The surface covered by this nanobody lay on a SnoaL-like domain-containing protein from Erythrobacteraceae. It comprised two neighbouring stretches, a helix running into a loop and a loop flanked by strands, which together offered aliphatic side chains, backbone groups and arginines.

Target sequence: MSFDPEKTALAYLECVRALDTKAMLGYFAEGAKIWLPGQGWMEPSQLAALLDGARSLLVDGIRFTHQGTLIDGNNVVVMTACDSPLIRGGSYVNDFCFVFTFDEDGKIARMREYTDSGPAVAAFHS

Starting nanobody: DVQLQESGGGLVQAGGSLRLSCAASGSVSNIKMMGWWRQAPGKEREFVARIETGGPIVLADSVKGRFTISIDSAENTLALQMNRLKPEDTAVYYCFALKDRIYWGQGTQVTVSS

Co-folded model of the target and the binder:
Amino acid sequence: MSFDPEKTALAYLECVRALDTKAMLGYFAEGAKIWLPGQGWMEPSQLAALLDGARSLLVDGIRFTHQGTLIDGNNVVVMTACDSPLIRGGSYVNDFCFVFTFDEDGKIARMREYTDSGPAVAAFHS
Amino acid sequence: DVQLQESGGGLVQAGGSLRLSCAASGSVSNIKMMGWWRQAPGKEREFVARIETGGPIVLADSVKGRFTISIDSAENTLALQMNRLKPEDTAVYYCFALKDRIYWGQGTQVTVSS
Repeated sequence: MSFDPEKTALAYLECVRALDTKAMLGYFAEGAKIWLPGQGWMEPSQLAALLDGARSLLVDGIRFTHQGTLIDGNNVVVMTACDSPLIRGGSYVNDFCFVFTFDEDGKIARMREYTDSGPAVAAFHS
Repeated sequence: DVQLQESGGGLVQAGGSLRLSCAASGSVSNIKMMGWWRQAPGKEREFVARIETGGPIVLADSVKGRFTISIDSAENTLALQMNRLKPEDTAVYYCFALKDRIYWGQGTQVTVSS
């Protein structure tokens, strides 16, 4: 069965926007891996834990603004940015290049999140 | 869980004053920060003020010199004194408390008429 890779990637990012980590986890294949700068490869559940930890500081989730998508077969690149209000005032501002590799069932088998870790550390680390 | 109840909102003429109160109840130990955000019609929420336990008071630039924030820790009551009010201060004002997560009140309407 075919699936719409762009629609699926954007639906995944909507779960991230809303901090709906249970729904977010449903997009991943068994054995899927996520890559983050500075942390390397991790399990999807570890990403969910990071997002859950950030929840206490975010007024309105992670507010993405879509900038573009590139598709090559089962690989999808989503370019996006965020401006996410923080409870202390100000915003977590960042740019992202998400690289998704989908399996034949339309699940995320691998994802790389290319972003600037500096703003994330400043916003979410004590 | 923390429950927050705002009071003190209402209609006031420009140049006037209002004092908002926010009573915290429930599991109020270890609250790290309390403060206020506001939302004007058709706009996104805007930070107004915060007070951190053992830390500084911070006010948004748009309200510095006009608003003051204080807390009565014995009664777990947060106050926002709003002086020299302007029509652009018209908004629903939300009290918040940060503990394990962000707790919000239901909001109190402030309307500043010219």

Residues are numbered sequentially along each chain, not by an antibody scheme. All structures and binding effects were computed, so they are plausible estimates rather than measurements.

At the start, target Ile87 was surrounded by binder Trp37 and Trp104 of the framework and Phe96 and Ile102 of CDR3. Target Arg88 lay against binder Met33, Phe47 and Arg50 and formed a salt bridge with Glu52, while binder Glu44 paired with target Arg63. Each trial mutated the best design so far, called the reference.

Trial 1 combined Arg50Ser, Leu98Ile, Asp100Asn and Arg101Ala, and predicted binding was greatly weakened. In CDR2, Arg50 had hydrogen-bonded to the backbone of target Arg88; in CDR3, Leu98 had rested on target Ser56, which the other two only brushed. The variant could not be placed reliably, leaving its new contacts unknown.

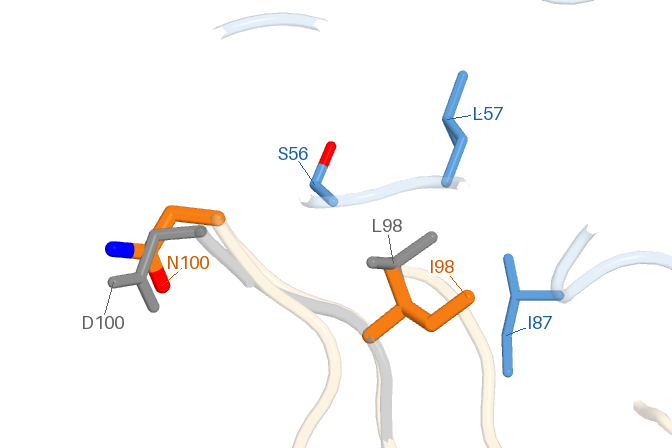
Leu98Ile and Asp100Asn are overlaid on the reference pose near target Ser56, with old side chains gray, new ones orange and target residues blue. Only one of the repeated predictions is pictured each time, with dashes for its possible hydrogen bonds; a bond that most other predictions lack is treated as absent in the text.

With Asn30Asp, Arg50Thr and Leu98Gln in trial 2, the binder was predicted to hold the target more firmly. Gln98 kept leucine's contact with target Ser56 and added a hydrogen bond to its backbone, something an amide can offer and a hydrocarbon cannot. Binder Arg45 also gained a bond to the backbone of target Val59, and binder Arg101 settled against target Arg55. These gains may have outweighed the bond to Arg88 lost with the shorter Thr50. Position 30, in CDR1, made no lasting contact in either form. This variant became the reference.

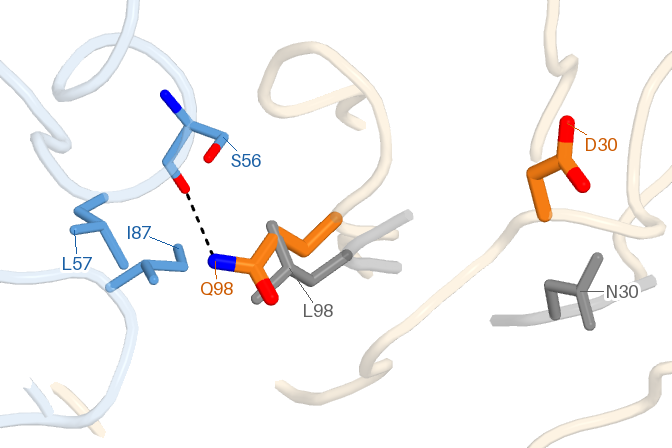
Leu98Gln and Asn30Asp are shown with target Ser56, Leu57 and Ile87.

Applied to the new reference in trial 3, Phe96Thr, Lys99Tyr and Ile102Asn strongly disfavored modelled binding. Phe96 and Ile102 had both covered target Ile87, whereas Lys99 only grazed Ser56. No dependable complex emerged, perhaps because smaller, polar residues shelter an aliphatic side chain poorly.

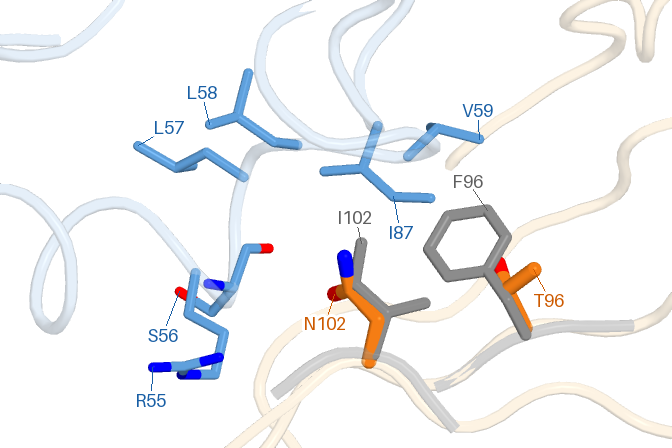
Ile102Asn and Phe96Thr are overlaid on the reference pose beside target Ser56 and Ile87.

Trial 4 introduced Lys32Asn, Thr53Val, Gln98Leu and Ile102Val, and predicted binding fell far below the reference. Positions 32 and 53 had no stable target contact. The binding mode became uncertain, plausibly because leucine lacked the amide for bonding to target Ser56 and valine offered Ile87 less surface.

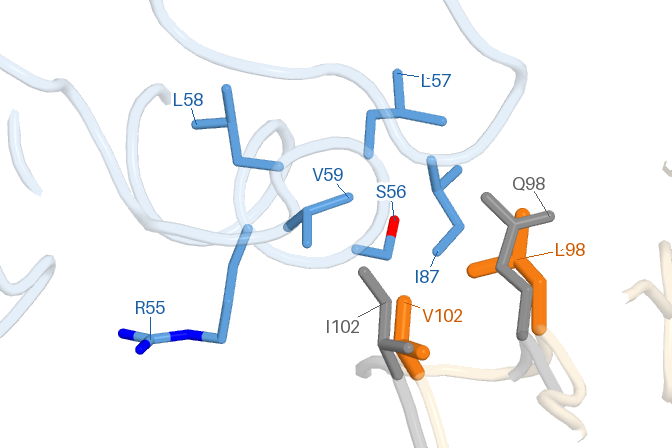
Ile102Val and Gln98Leu are shown with target Arg55 to Val59 and Ile87.

With Phe96Val, Gln98Asn and Ile102Trp in trial 5, the binder was expected to grip far less firmly. Of two side chains lining target Ile87, one shrank and the other grew, while the amide facing Ser56 was shortened. No convincing arrangement resulted, suggesting that hydrophobicity may not suffice without a matching shape.

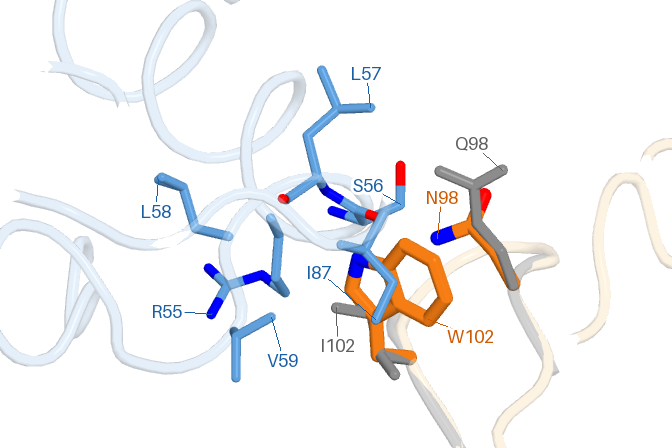
Ile102Trp and Gln98Asn are superimposed on the reference pose near target Ser56 and Ile87.

In trial 6, Gln98Asn, Asp100Glu and Ile102Met heavily disfavored predicted binding. Each mutation was conservative, but all three positions had bordered target Ser56, and the variant found no clear seat. Replacing branched isoleucine with flexible methionine may have loosened the fit against Ser56 and Ile87.

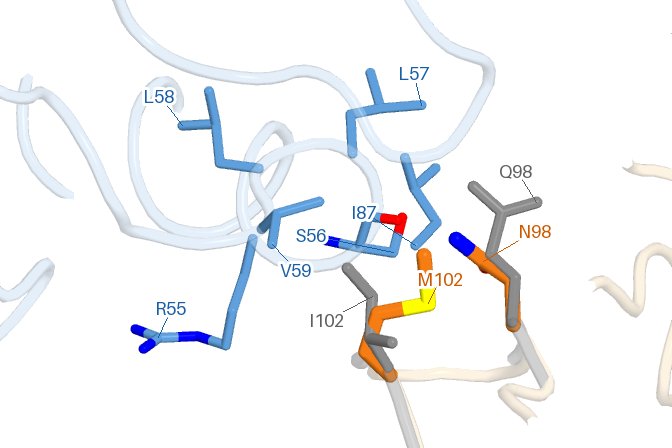
Ile102Met and Gln98Asn are overlaid on the reference pose near target Ser56 and Ile87.

Trial 7 made Met33Gly, Gln98Tyr, Arg101Met and Ile102Phe, and computed binding was much weaker. Glycine removed a CDR1 side chain from target Arg88, Arg101 had lain against Arg55, and two rings replaced the residues meeting Ser56. Lost packing and crowding were both possible, but no reliable structure distinguished them.

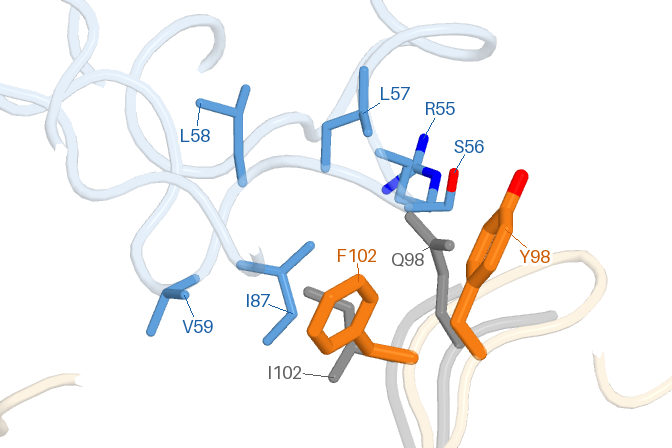
Ile102Phe and Gln98Tyr are laid onto the reference pose beside target Ser56 and Ile87.

With Ser29Asp, Thr50Trp, Val58Lys and Asp100Glu in trial 8, the modelled hold became firmer. Where threonine had scarcely reached target Arg88, Trp50 lay against it and hydrogen-bonded to its backbone. Indole offers both a broad face and an NH donor, making this the likeliest contributor, though it was not tested alone. Binder Met33 also gained contact with target Ile87. Position 29 still had no steady contact, and positions 58 and 100 remained marginal. All four mutations passed into the reference.

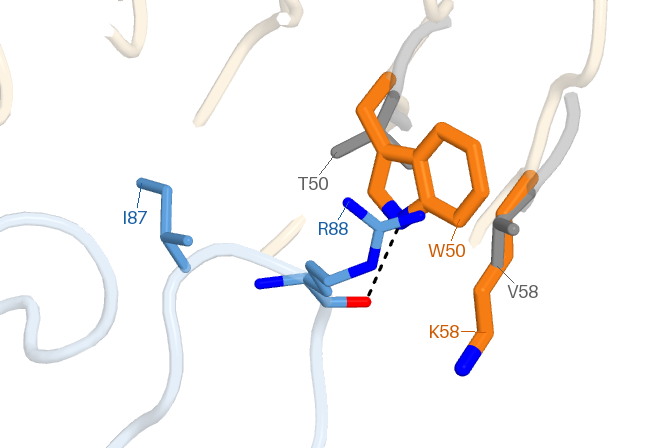
Thr50Trp and Val58Lys are shown with target Ile87 and Arg88.

Applied to that reference in trial 9, Glu52Ser, Gln98Asn and Arg101Gln disfavored predicted binding. Ser52 lost the salt bridge to target Arg88. Asn98 kept the backbone bond to Ser56 but no longer nestled against it, and Gln101 still met Arg55. The missing charge pair and reduced packing were the probable costs.

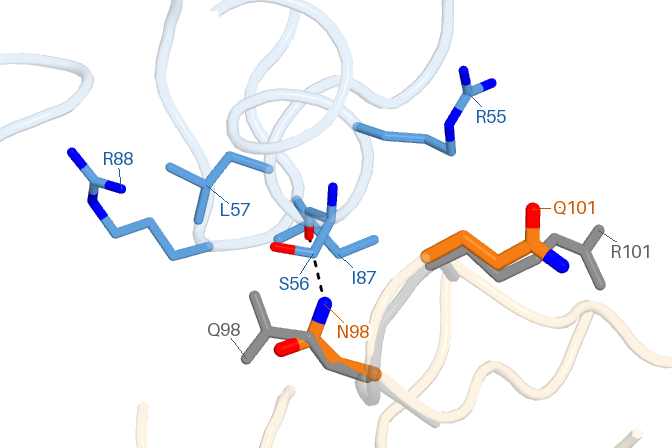
Gln98Asn and Arg101Gln are shown with target Arg55, Ser56 and Arg88.

Trial 10 combined Glu52Asp, Lys58Asp and Ile102Ser, and predicted binding dropped steeply. Ile102 had by now spanned target Ser56, Leu58 and Ile87, a space serine would fill poorly. Asp52 kept its charge with less reach toward Arg88, which Lys58 had only skimmed. Without a trustworthy complex, these explanations remained inferences.

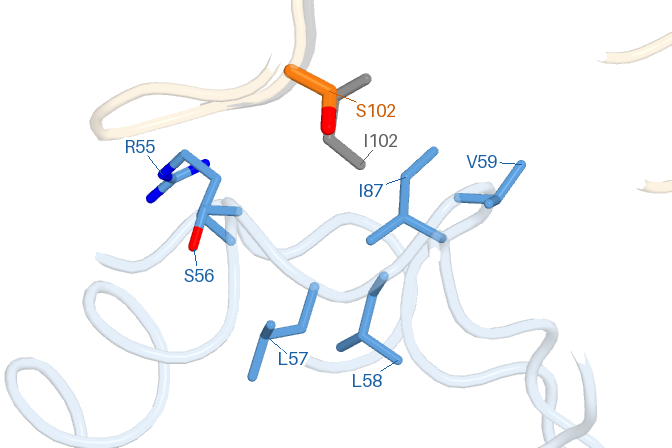
Ile102Ser is overlaid on the reference pose near target Ser56, Leu58 and Ile87.

With Met33Gly, Phe96Trp, Lys99Asn and Arg101Ser in trial 11, the binder was predicted to hold much less firmly. Gly33 gave up methionine's packing against target Ile87 and Arg88, Ser101 left Arg55, and binder Trp37 lost target Pro85. Position 99 stayed peripheral. Trp96 reached both Ile87 and Arg88, and binder Gln98 gained a hydrogen bond to Arg88, but these additions apparently did not compensate.

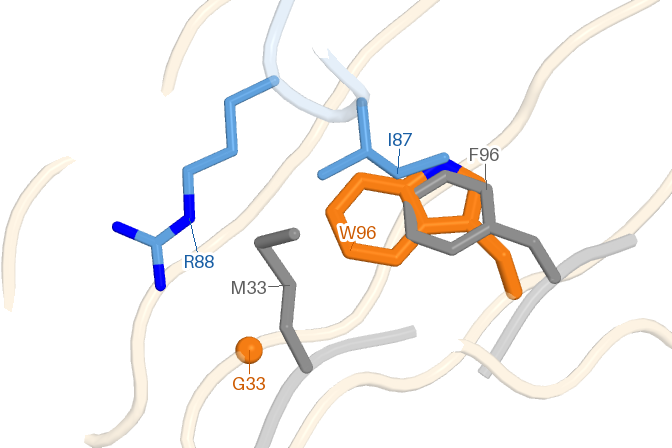
Phe96Trp and Met33Gly are shown with target Ile87 and Arg88.

In trial 12, Ile31Phe, Trp50Arg and Ile102Val strongly disfavored computed binding. Arg50 reproduced tryptophan's contacts with target Arg88, yet the salt bridge from binder Glu52 disappeared, possibly disturbed by the added positive charge. Val102 fell short of target Leu58, and binder Met33 lost Ile87. Position 31 made no lasting contact before or after.

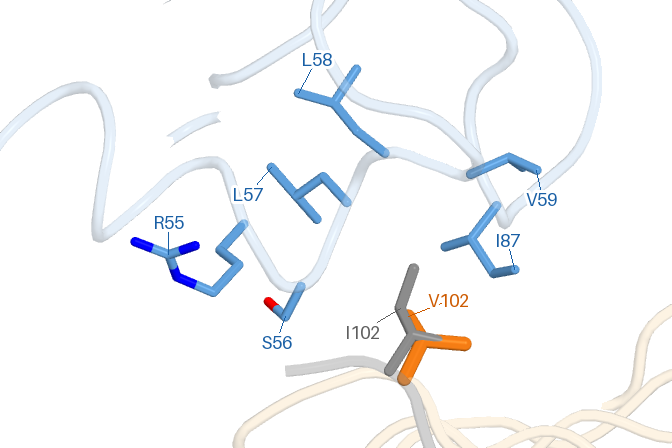
Ile102Val is shown with target Ser56, Leu58 and Ile87.

Trial 13 introduced Gln98Val, Arg101Ala and Ile102Leu, and predicted binding weakened relative to the reference. Val98 traded the bond to target Ser56 for contact with Ile87, and Ala101 no longer reached Arg55. Leu102 retained Ser56 and Ile87 but not Leu58, hinting that even the position of a branch mattered.

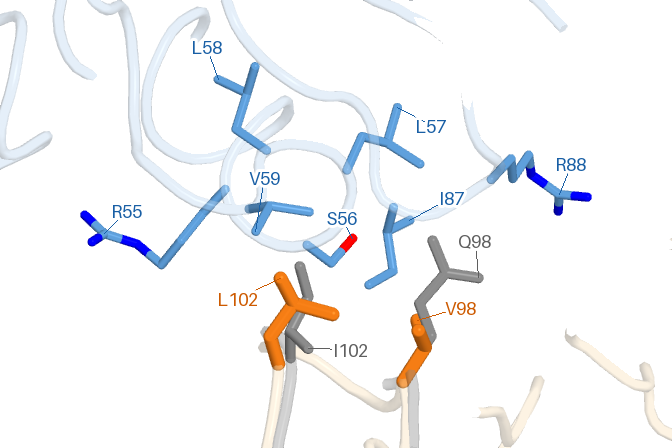
Ile102Leu and Gln98Val are shown with target Ser56, Leu58 and Ile87.

With Phe96Asn, Gln98Thr and Arg101Ser in trial 14, the expected hold was far looser. The partners of target Ile87, Ser56 and Arg55 all became shorter, and no credible placement remained. Ile102 was intact, so it evidently could not secure the interface by itself.

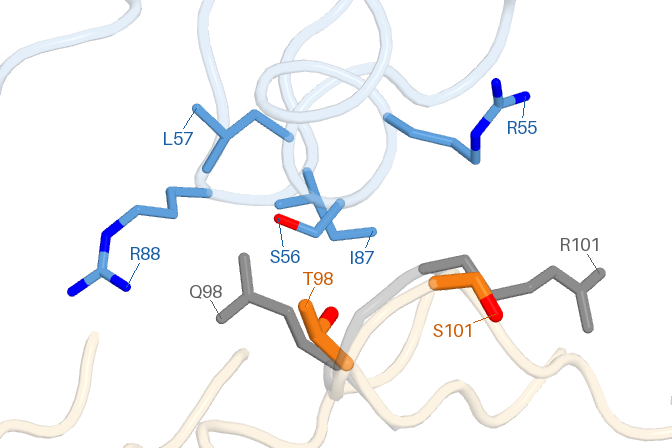
Gln98Thr and Arg101Ser are superimposed on the reference pose near target Arg55 and Ser56.

Applied in trial 15, Trp50Phe, Phe96Met, Glu100Phe and Arg101Gly sharply disfavored predicted binding. Phe50 had no side-chain donor for the backbone of target Arg88, Met96 no ring for Ile87, and Gly101 no side chain for Arg55; Glu100 had been marginal. Any of these changes might have contributed, as the new geometry was uncertain.

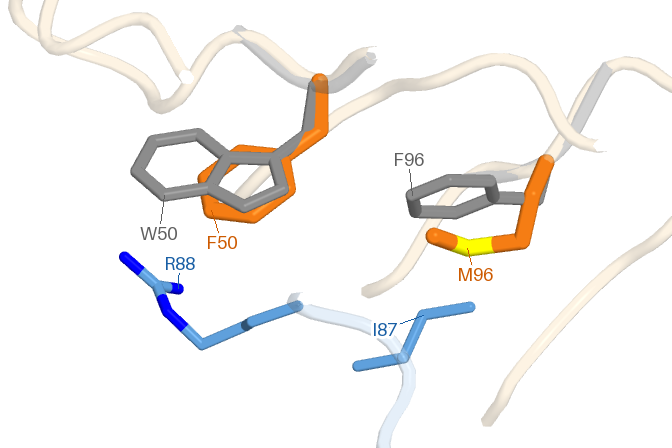
Trp50Phe and Phe96Met are overlaid on the reference pose beside target Ile87 and Arg88.

Trial 16 made Lys58Gln, Phe96Tyr, Arg101Asn and Ile102Asp, and modelled binding was greatly reduced. Lys58 had hardly touched the target, while Arg101 had met Arg55. No reliable complex was obtained, but burying a carboxylate against target Leu58 and Ile87, with a new hydroxyl nearby, would probably be costly.

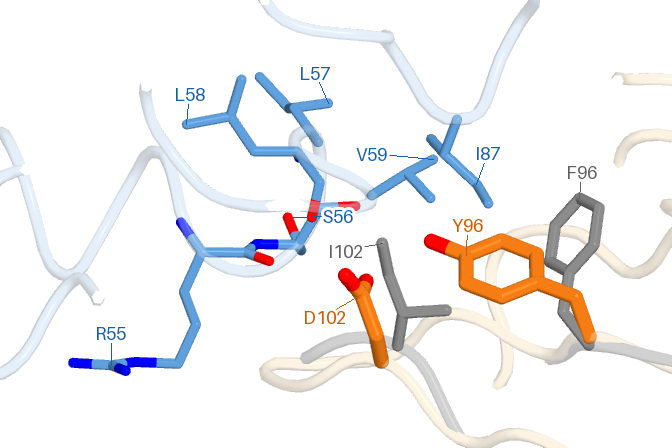
Ile102Asp and Phe96Tyr are laid onto the reference pose near target Leu58 and Ile87.

With Gln98Glu, Glu100Ile, Arg101Lys and Ile102Ser in trial 17, the binder was predicted to hold far less firmly. Glutamate lacked glutamine's donor for the backbone of target Ser56, and serine removed nonpolar bulk beside Leu58 and Ile87. These seemed likelier causes than the two changes near Arg55, although the new contacts could not be established.

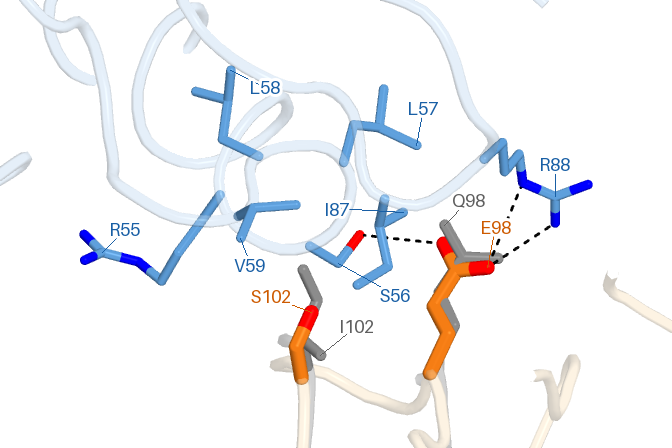
Ile102Ser and Gln98Glu are shown with target Ser56, Leu58 and Ile87.

The best design was therefore that of trial 8, predicted to bind far better than the start and with a confidently modelled interface. It carried Ser29Asp, Asn30Asp, Arg50Trp, Val58Lys, Leu98Gln and Asp100Glu.

Final nanobody: DVQLQESGGGLVQAGGSLRLSCAASGSVDDIKMMGWWRQAPGKEREFVAWIETGGPIKLADSVKGRFTISIDSAENTLALQMNRLKPEDTAVYYCFAQKERIYWGQGTQVTVSS

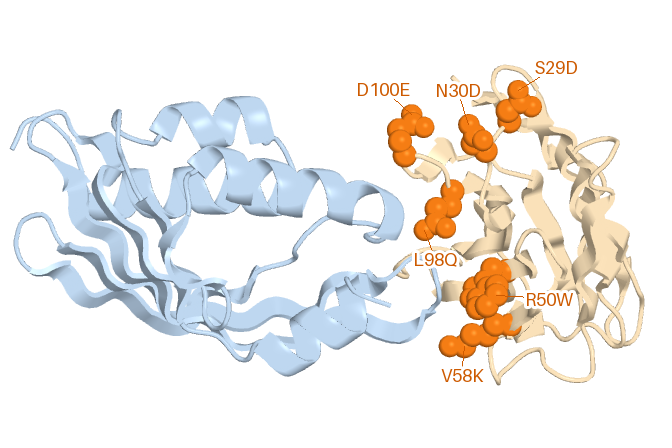
The final complex is shown with the target pale blue, the binder pale orange and side chains that differ from the start as orange spheres.

The predictions favored a binder that enclosed target Ile87 in closely fitted nonpolar side chains: Met33, Trp37, Phe96, Ile102 and Trp104. Around target Arg88 they favored the aromatic faces of Phe47 and Trp50, the latter also bonding to the backbone, and the long acidic side chain of Glu52, with Glu44 similarly paired to target Arg63. Along the helix, they favored an amide with the reach of Gln98 for target Ser56 and a long side chain at binder position 101 for Arg55.

They disfavored stripping the side chain from position 33, shortening or neutralizing Glu52, and returning arginine to position 50. Every variant that replaced Phe96 or Ile102 was also predicted to bind less well, whether the substitute was polar, larger or closely similar. Since mutations always came in groups, these preferences describe combinations more securely than any single residue.